# Tuning a nanobody against a DNA alkylation repair enzyme

The target is a DNA alkylation repair enzyme from Eubacteriales.

Target sequence: MKDSRELTDVRKELELLADEPYRVFHSRLLPGTENILGVRVPRLWKLARRLVKEEGSGYLGRAGDDTYEEIMLQGMVIGLLKEDTGQMLKRLPAFMAKAENWAHCDIVCSGLKKVKDDRESVLAFLKPYISSEREFEARFAIVLLLDYYIDEDYIDTTLELLQQAVHPGYYVKMAVAWALSVCYVQFPEKTLACMREGQFDDFTYNKALQKITESFRVDKEEKTFIRSLKR

Starting nanobody, numbered sequentially rather than by an antibody scheme: QVQLVESGGGLVQAGGSLRLSCAASGSDFDFLDMGWYRQAPGKQREVVATSSRSGNTNYADSVKGRFTISRDNDKNTVDLQMNNLKPEDTADYYCRAYLVYGGDGASSYWGQGTQVTVSS

The two are predicted to dock like this:
């Protein structure tokens, strides 16, 4: 990169990529989110990869906050930078404070591949966010757990932390229910024990049961048993 | 609404290979947990392989080591590479998408299926 005056005009790129039928559809799934241009997620990933290639971390210093897509790109870029996990963790709080919806959380979390390089540091980082008063900071932490911390090494810690996620927001409760359903598929006995003995509210508990019955891996007889546990 | 179209089924001799493909439209693929199911005549539909939106994969014990699920978010496809096929793999194979929209309006979508027949 020899000529910085040729920086990508991100807002113009997003406006050219905007898909009005998609915008109408997707906006209905993001109540309360304003300024959605309607750019499909694969197009956003491609643009994020280009921004990283052309500008690296320098893009984050000029990134815009005016649209749903511009905020998403910031999180995407953080996950794509060729920096170690510690550097990624230093950048994440600025994005997390801007996250306004479930899509910001879920899409960006899926791109944070460097979590696997140092799961202990990321776990220490996410723990205080589990109880955050900001709905989408708490959701972000829960989605990190479900994406990267459901295995033999971390299942007990994950279940314990999910119990601590008590924010009353709908999208926190849904993320906890979702995470419990993923835990159940791989660790049914531990997860049911946690759900029976934990202090989950009835909404979160019953929603987790519903998501278990919607799972890819649960057969008809098991679904009947799970439904019988409803409160 | 999500639409799923499977392809790649057919007749193959035991020990052979097939590659199934599922193309998704109508929603961003990055929000979809994807899976392949199969149903042999007279049996319940069973999961074969899954690929979560974050790339975690799981396989039924009967296909581990022989089948590989892969997804391509740029093409909106999920494929199932089936190697060392056995007559007991004979079934209708179905693609399933589960929409992970932040937890509300959870929906499951199915393709129409593609037939795989493994002859001895």
């Amino acid at each position: 990169m020899k000529d910085s005056r040729e920086l990508t005009d991100v807002r113009k790129e997003l406006e050219l990529l905007a898909d009005e039928p998609y915008r109408v559809f997707h906006s209905r799934l993001l109540p309360g989110t304003e300024n959605i241009l309607g750019v499909r997620v694969p197009r956003l990933w491609k643009l994020a990869r280009r921004l990283v290639k052309e500008e690296g971390s320098g893009y984050l210093g000029r990134a815009g906050d005016d649209t749903y897509e511009e905020i998403m790109l910031q999180g995407m870029v953080i996950g794509l930078l060729k920096e170690d996990t510690g550097q990624m963790l230093k950048r994440l709080p600025a994005f997390m404070a801007k996250a306004e919806n479930w899509a910001h959380c879920d899409i960006v979390c899926s791109g944070l591949k460097k979590v696997k390089d140092d799961r202990e540091s990321v776990l220490a980082f996410l723990k205080p966010y589990i109880s955050s008063e900001r709905e989408f900071e708490a959701r972000f932490a829960i989605v990190l757990l479900l994406d990267y911390y459901i295995d033999e090494d971390y299942i007990d810690t994950t279940l314990e932390l999910l119990q601590q996620a008590v924010h009353p927001g709908y999208y926190v409760k849904m993320a906890v229910a979702w995470a419990l359903s993923v835990c159940y598929v791989q660790f049914p006995e531990k997860t049911l024990a946690c759900m029976r003995e934990g202090q989950f509210d009835d909404f979160t508990y019953n929603k987790a049961l519903q998501k278990i019955t919607e799972s890819f891996r649960v057969d008809k007889e098991e679904k009947t048993f799970i439904r019988s546990l409803k409160r | 609404q999500v639409q799923l179209v499977e392809s790649g089924g057919g007749l193959v001799q035991a020990g052979g290979s097939l590659r199934l493909s599922c193309a998704a439209s109508g929603s961003d693929f990055d929000f979809l947990d994807m899976g392949w199911y199969r149903q042999a005549p007279g049996k319940q539909r069973e999961v074969v392989a899954t690929s979560s939106r974050s790339g975690n994969t799981n396989y039924a014990d009967s296909v581990k080591g022989r089948f590989t699920i892969s997804r391509d978010n740029d093409k909106n496809t999920v494929d199932l590479q089936m190697n060392n096929l056995k007559p007991e793999d004979t079934a209708d194979y179905y693609c399933r998408a589960y929409l992970v929209y932040g937890g509300d309006g959870a929906s499951s979508y199915w393709g129409q299926g593609t037939q795989v027949t493994v002859s001895s």

All structures and binding effects here are computed estimates, untested by experiment.

## CDR1 and Arg53

Step 1 combines F31R and G102D. The binder's Phe31 rests against target His26, Val41, Trp102, Ala103 and Ile107, and its Gly102 backbone hydrogen-bonds to target Arg139. The modelled interaction gets much weaker, with no reliable pose. A charge probably suits that largely hydrophobic patch poorly, though G102D may contribute.

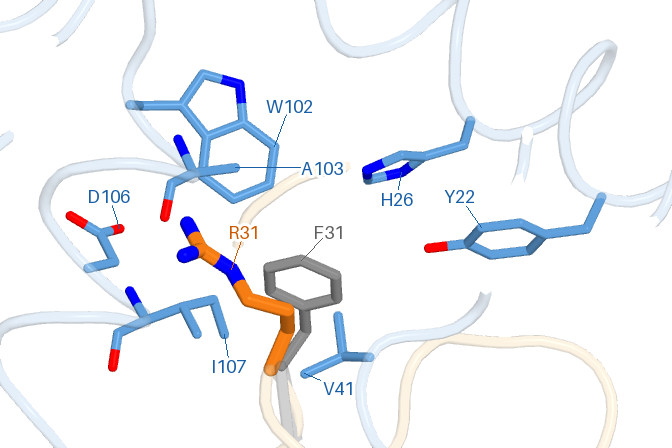
F31R overlaid on the parent's pose (old side chain gray, new orange), with target Tyr22, His26, Val41, Trp102 and Ile107 in blue. Here and below, any dashes link polar atoms that lie close in one sampled model; only those that persist from model to model count as bonds in the text.

Step 2 tries D28Y and A106Y. Binder Asp28 hydrogen-bonds to target Tyr22 and the Val41 backbone, while Ala106 grazes target Lys211 and Glu214. The predicted interaction weakens sharply. Tyr28 lies against target Phe25 instead, apparently a poor trade for hydrogen bonds, and Tyr106 only brushes Glu214.

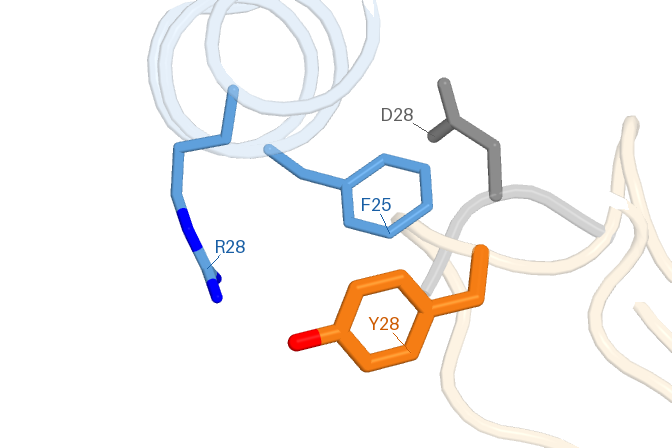
D28Y near target Phe25 and Arg28, with the parent overlaid on the new pose.

Step 3 makes G35S, R53K and V100G. Binder Arg53 forms a salt bridge with target Asp147, hydrogen-bonds to the Asp106 backbone and leans on Trp178. The binder's Val100 also meets Trp178, and its Gly35 grazes target Phe216. A much weaker modelled interaction follows, without a dependable pose. Disturbing both neighbours of Trp178 may be responsible.

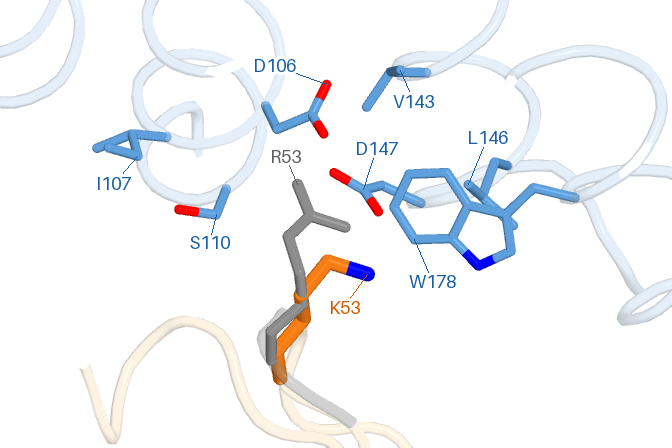
R53K among target Asp106, Asp147 and Trp178.

Step 4 pairs R53K with Y59Q, whose original tyrosine just reaches target Arg217. Again the modelled interaction is far weaker and the pose uncertain. The shared mutation suggests that lysine's charge cannot replace arginine's broad hydrogen-bonding group, although R53K is never tested alone.

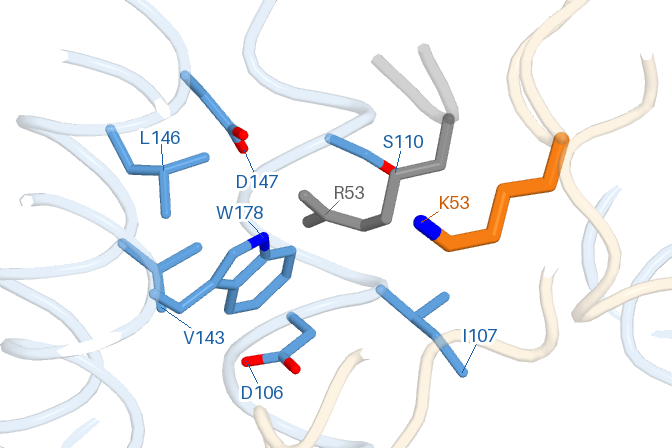
R53K with target Asp106, Ser110, Asp147 and Trp178.

Step 5 introduces D28G and R96T. Binder Asp28 holds target Tyr22 and Val41, while Arg96 touches target Phe216 and hydrogen-bonds to the Glu214 and Ser215 backbones. The modelled interaction weakens. Neither replacement keeps a steady contact and the binder shifts, plausibly because both are too short to reach.

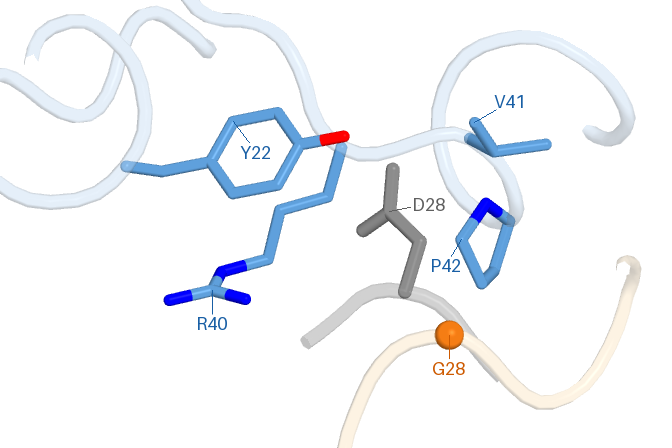
D28G beside target Tyr22, Arg40, Val41 and Pro42.

## CDR2 and CDR3, from target Asp147 to Arg217

Step 6 tests N56I and D104S. Binder Asn56 hydrogen-bonds to the target's Asp147 backbone, and Asp104 to target Tyr170. The result is a weaker predicted interaction. Both replacements make only glancing contacts, and binder Tyr37, Arg96 and Tyr98 lose hydrogen bonds too. Loose packing seems not to repay the polar losses.

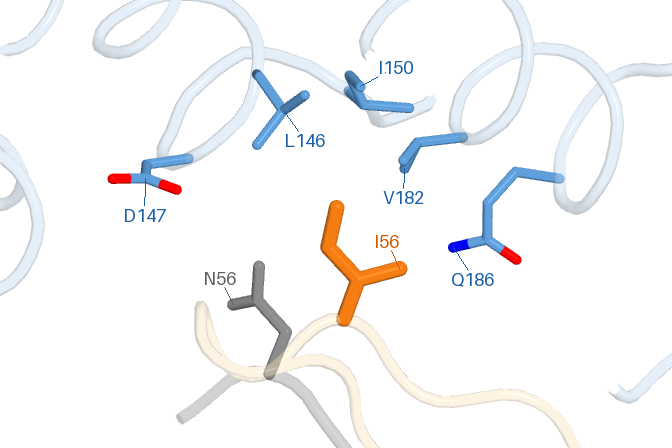
N56I near target Leu146, Asp147, Ile150, Val182 and Gln186.

Step 7 brings G35K, T50K and S54D. Binder Thr50 sits against target Phe216, which Gly35 grazes, and Ser54 touches target Ser110 and hydrogen-bonds to Asp147. The modelled interaction becomes far weaker, leaving no trustworthy pose. The lysines could crowd Phe216, and the new aspartate could repel Asp147.

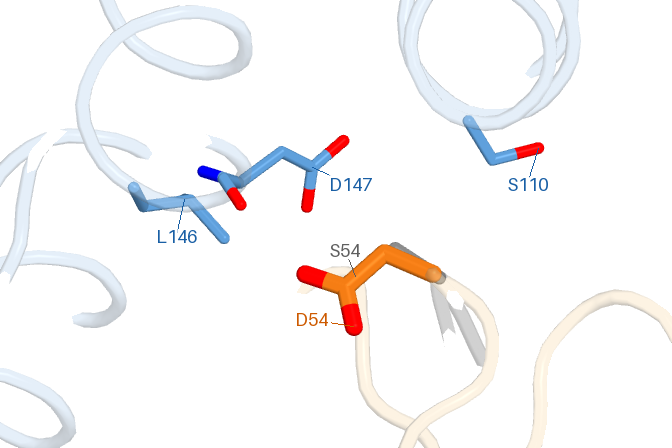
S54D overlaid on the parent's pose, with target Ser110, Leu146 and Asp147.

Step 8 makes N58Y and A106T. Binder Asn58 lightly touches target Arg217, as Ala106 does target Lys211 and Glu214. The modelled interaction gets stronger, and this variant replaces the starting design as the parent. Tyr58 packs against Arg217, while Thr106 only skims target Gln210 and Glu214. An aromatic ring suits arginine's flat cation, making N58Y the likelier contributor, though neither mutation is isolated.

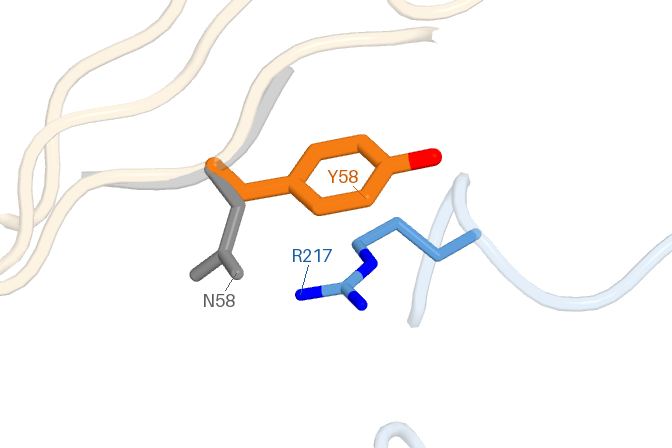
N58Y beside target Arg217.

Step 9 combines R53F, G103S and D104G. In this parent, Arg53 retains its contacts, the Gly103 backbone hydrogen-bonds to target Lys211, and Asp104 touches target Met174. The predicted interaction is much weaker. The pose shifts, with Phe53 on target Ile107, Ser103 brushing target Tyr170 and Gly104 disengaged. Phenylalanine cannot supply arginine's polar bonds, which probably explains part of the loss.

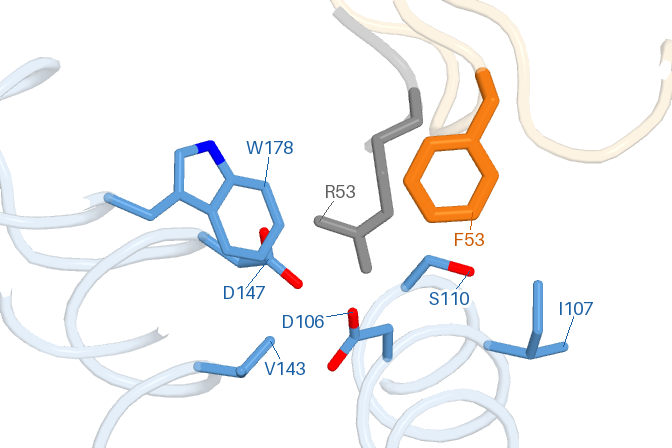
R53F among target Asp106, Ile107, Asp147 and Trp178.

Step 10 tries S54V, V100I and G105L. Binder Ser54 touches target Ser110 and hydrogen-bonds to Asp147 and, through its backbone, Lys113. Val100 meets target Trp178, and Gly105 grazes target Lys211 and Glu214. The modelled interaction strengthens, so all three carry forward. Val54 still lies against Ser110 and Asp147, Leu105 packs against Glu214, and Ile100 has no steady contact here. Added packing may outweigh the lost hydrogen bonds.

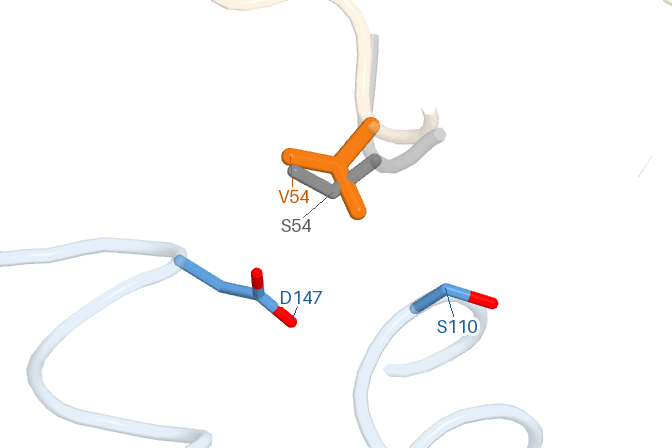
S54V with target Ser110 and Asp147.

## The loops around target Val41 and Trp102

Step 11 introduces D30M and F31L. Binder Asp30 and Phe31 both touch target Val41, with the ring also meeting Trp102 and Ile107. This gives a weaker modelled interaction. Met30 finds target Trp45, but Leu31 keeps only Ile107, suggesting that leucine cannot span the patch.

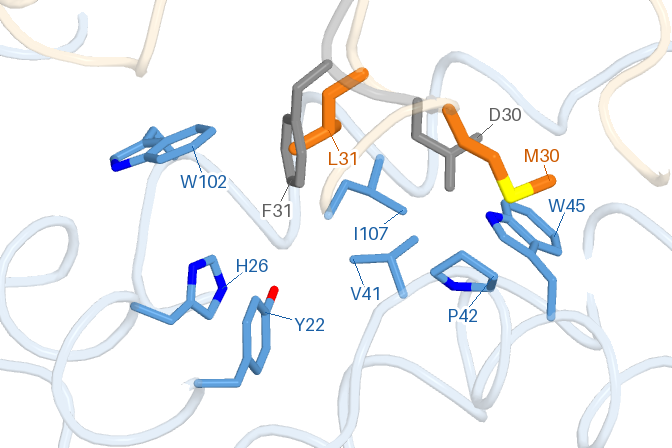
D30M and F31L near target Val41, Trp45, Trp102 and Ile107.

Step 12 tests D28P and D30T. Both binder aspartates touch target Val41, and Asp28 also meets target Pro42 and hydrogen-bonds to Tyr22 and the Val41 backbone. The predicted interaction weakens. Pro28 has no steady partner and Thr30 only skims target Val41 and Trp45, so CDR1 seems to lose contacts without replacing them.

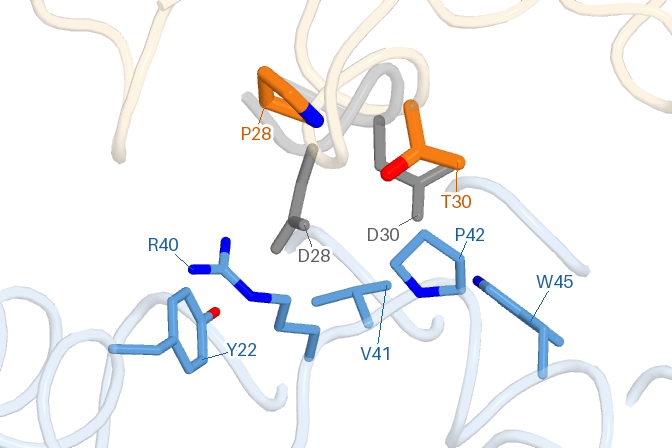
D28P and D30T beside target Tyr22, Val41, Pro42 and Trp45.

Step 13 makes R53I, Y101R, G103W and D104G. Binder Arg53 links target Asp106, Asp147 and Trp178, and Tyr101 covers target Phe25, Leu29 and Trp102. Binder Gly103 and Asp104 both engage target Lys211. The modelled interaction gets far weaker, and no credible pose emerges. Losing Arg53 is a plausible cause, but there are no new contacts to check.

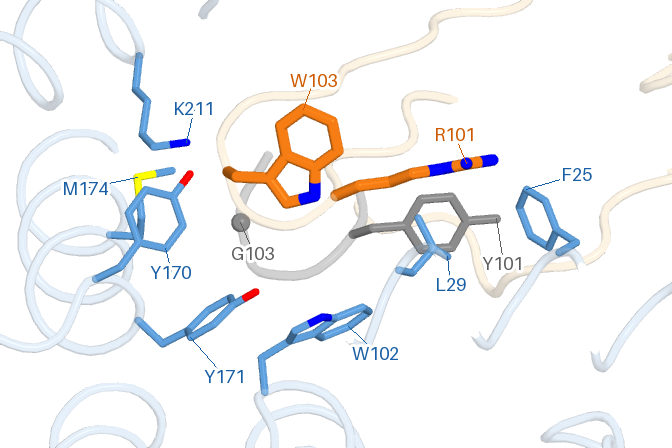
G103W and Y101R overlaid on the parent's pose, with target Phe25, Leu29, Trp102, Tyr170 and Lys211.

Step 14 repeats D30M and F31L alongside R53H and G102Y, altering the binder's contacts around target Val41, Asp147 and Arg139. A much weaker modelled interaction results. Met30 and Leu31 hardly reach the target. His53 keeps target Trp178 and a hydrogen bond to Asp147, but loses the salt bridge and the Asp106 bond. Tyr102 exchanges target Arg139 for Trp102, Tyr170 and Tyr171. Those polar losses may explain why this fares worse than step 11.

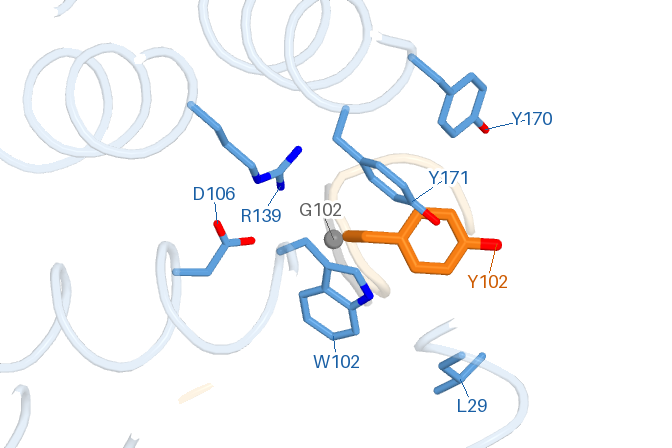
G102Y among target Trp102, Arg139, Tyr170 and Tyr171.

## The surface from target Lys207 to Arg217

Step 15 combines Y58D, Y98L, Y101K and D104E. Binder Tyr58 touches target Phe216 and Arg217, Tyr98 touches Phe216, Tyr101 covers target Phe25, Leu29 and Trp102, and Asp104 pairs with target Lys211. The modelled interaction becomes stronger, making this the parent.

Asp58 forms a salt bridge with Arg217 and hydrogen-bonds to target Gln186. Glu104 bridges to target Lys207 and Lys211, hydrogen-bonds to Tyr170 and touches Met174. Leu98 keeps Phe216, and Lys101 keeps only Trp102. Elsewhere, binder Asp28 loses its hydrogen bonds as Ser27 engages target Arg40 and Pro42. Better charge pairing is the likely reason, though no single mutation can be credited.

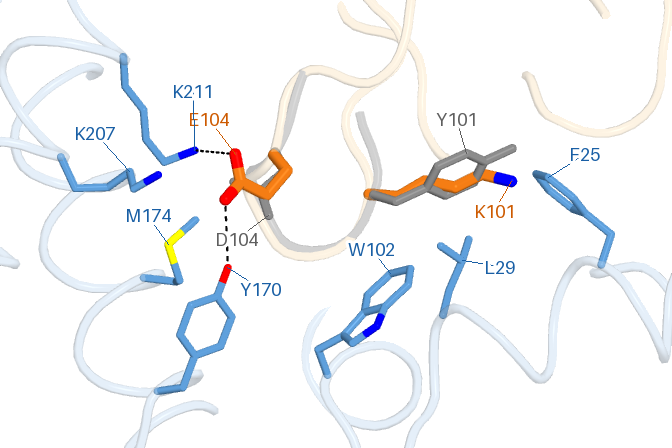
D104E and Y101K with target Trp102, Tyr170, Met174, Lys207 and Lys211.

Step 16 tries T57L, D58N and R96K. Binder Thr57 has no steady partner, Asp58 holds target Gln186 and Arg217, and Arg96 touches target Phe216. The modelled interaction is about unchanged, and the parent stays. Leu57 remains disengaged, Lys96 keeps Phe216, and Asn58 merely brushes target Val185 and Gln186. The contacts do not explain why losing the salt bridge costs so little.

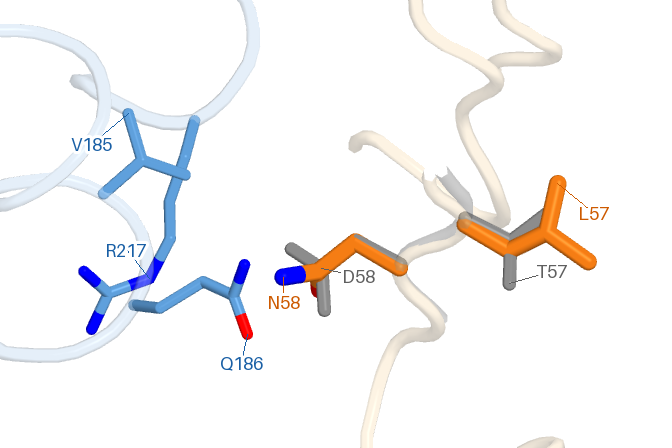
D58N and T57L with target Val185, Gln186 and Arg217.

Step 17 makes F31H and G35P. Binder Phe31 rests on target Val41, Trp102 and Ile107, and Gly35 grazes target Phe216. The predicted interaction weakens greatly. His31 loses Val41, while Pro35 packs against Phe216 and binder Asp33 and Tyr37 lose it. A more polar ring, a proline distorting the strand, or both could be responsible.

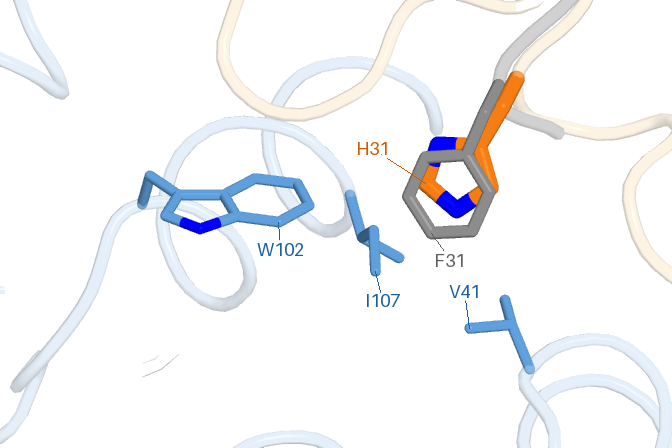
F31H beside target Val41, Trp102 and Ile107.

## The whole interface

The best design comes from step 15, with a far stronger modelled interaction than the start. It carries S54V, N58D, Y98L, V100I, Y101K, D104E, G105L and A106T.

Final sequence: QVQLVESGGGLVQAGGSLRLSCAASGSDFDFLDMGWYRQAPGKQREVVATSSRVGNTDYADSVKGRFTISRDNDKNTVDLQMNNLKPEDTADYYCRALLIKGGELTSSYWGQGTQVTVSS

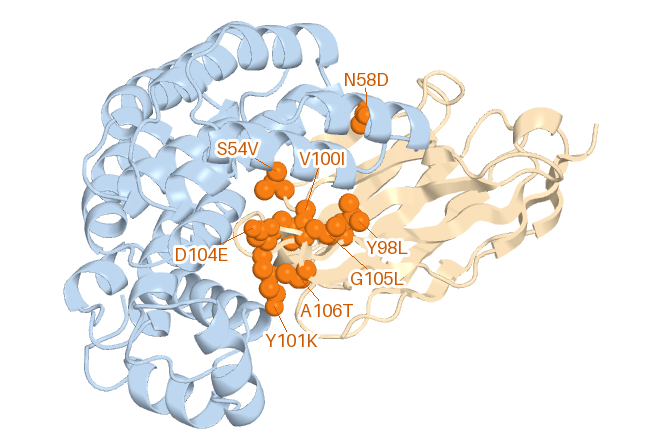
The final complex, with the target pale blue, the binder pale orange and changed side chains as orange spheres.

The predictions favor keeping binder Phe31 on the hydrophobic patch of target Val41, Trp102 and Ile107, and Arg53 between target Asp106, Asp147 and Trp178. Every variant replacing either has a weaker modelled interaction, though always alongside other mutations.

They also favor glutamate at binder 104 facing target Lys207 and Lys211, and an aromatic or acidic residue at 58 beside target Arg217, although that salt bridge appears dispensable. Valine at binder 54 and leucine at 105 supply packing.

The changes to avoid, judging from these combinations, are replacing binder Gly35 or Gly102, crowding target Phe216 with lysines at 35 and 50, placing an acid beside target Asp147, and removing the hydrogen bonds of binder Asp28 or Asn56 without compensation.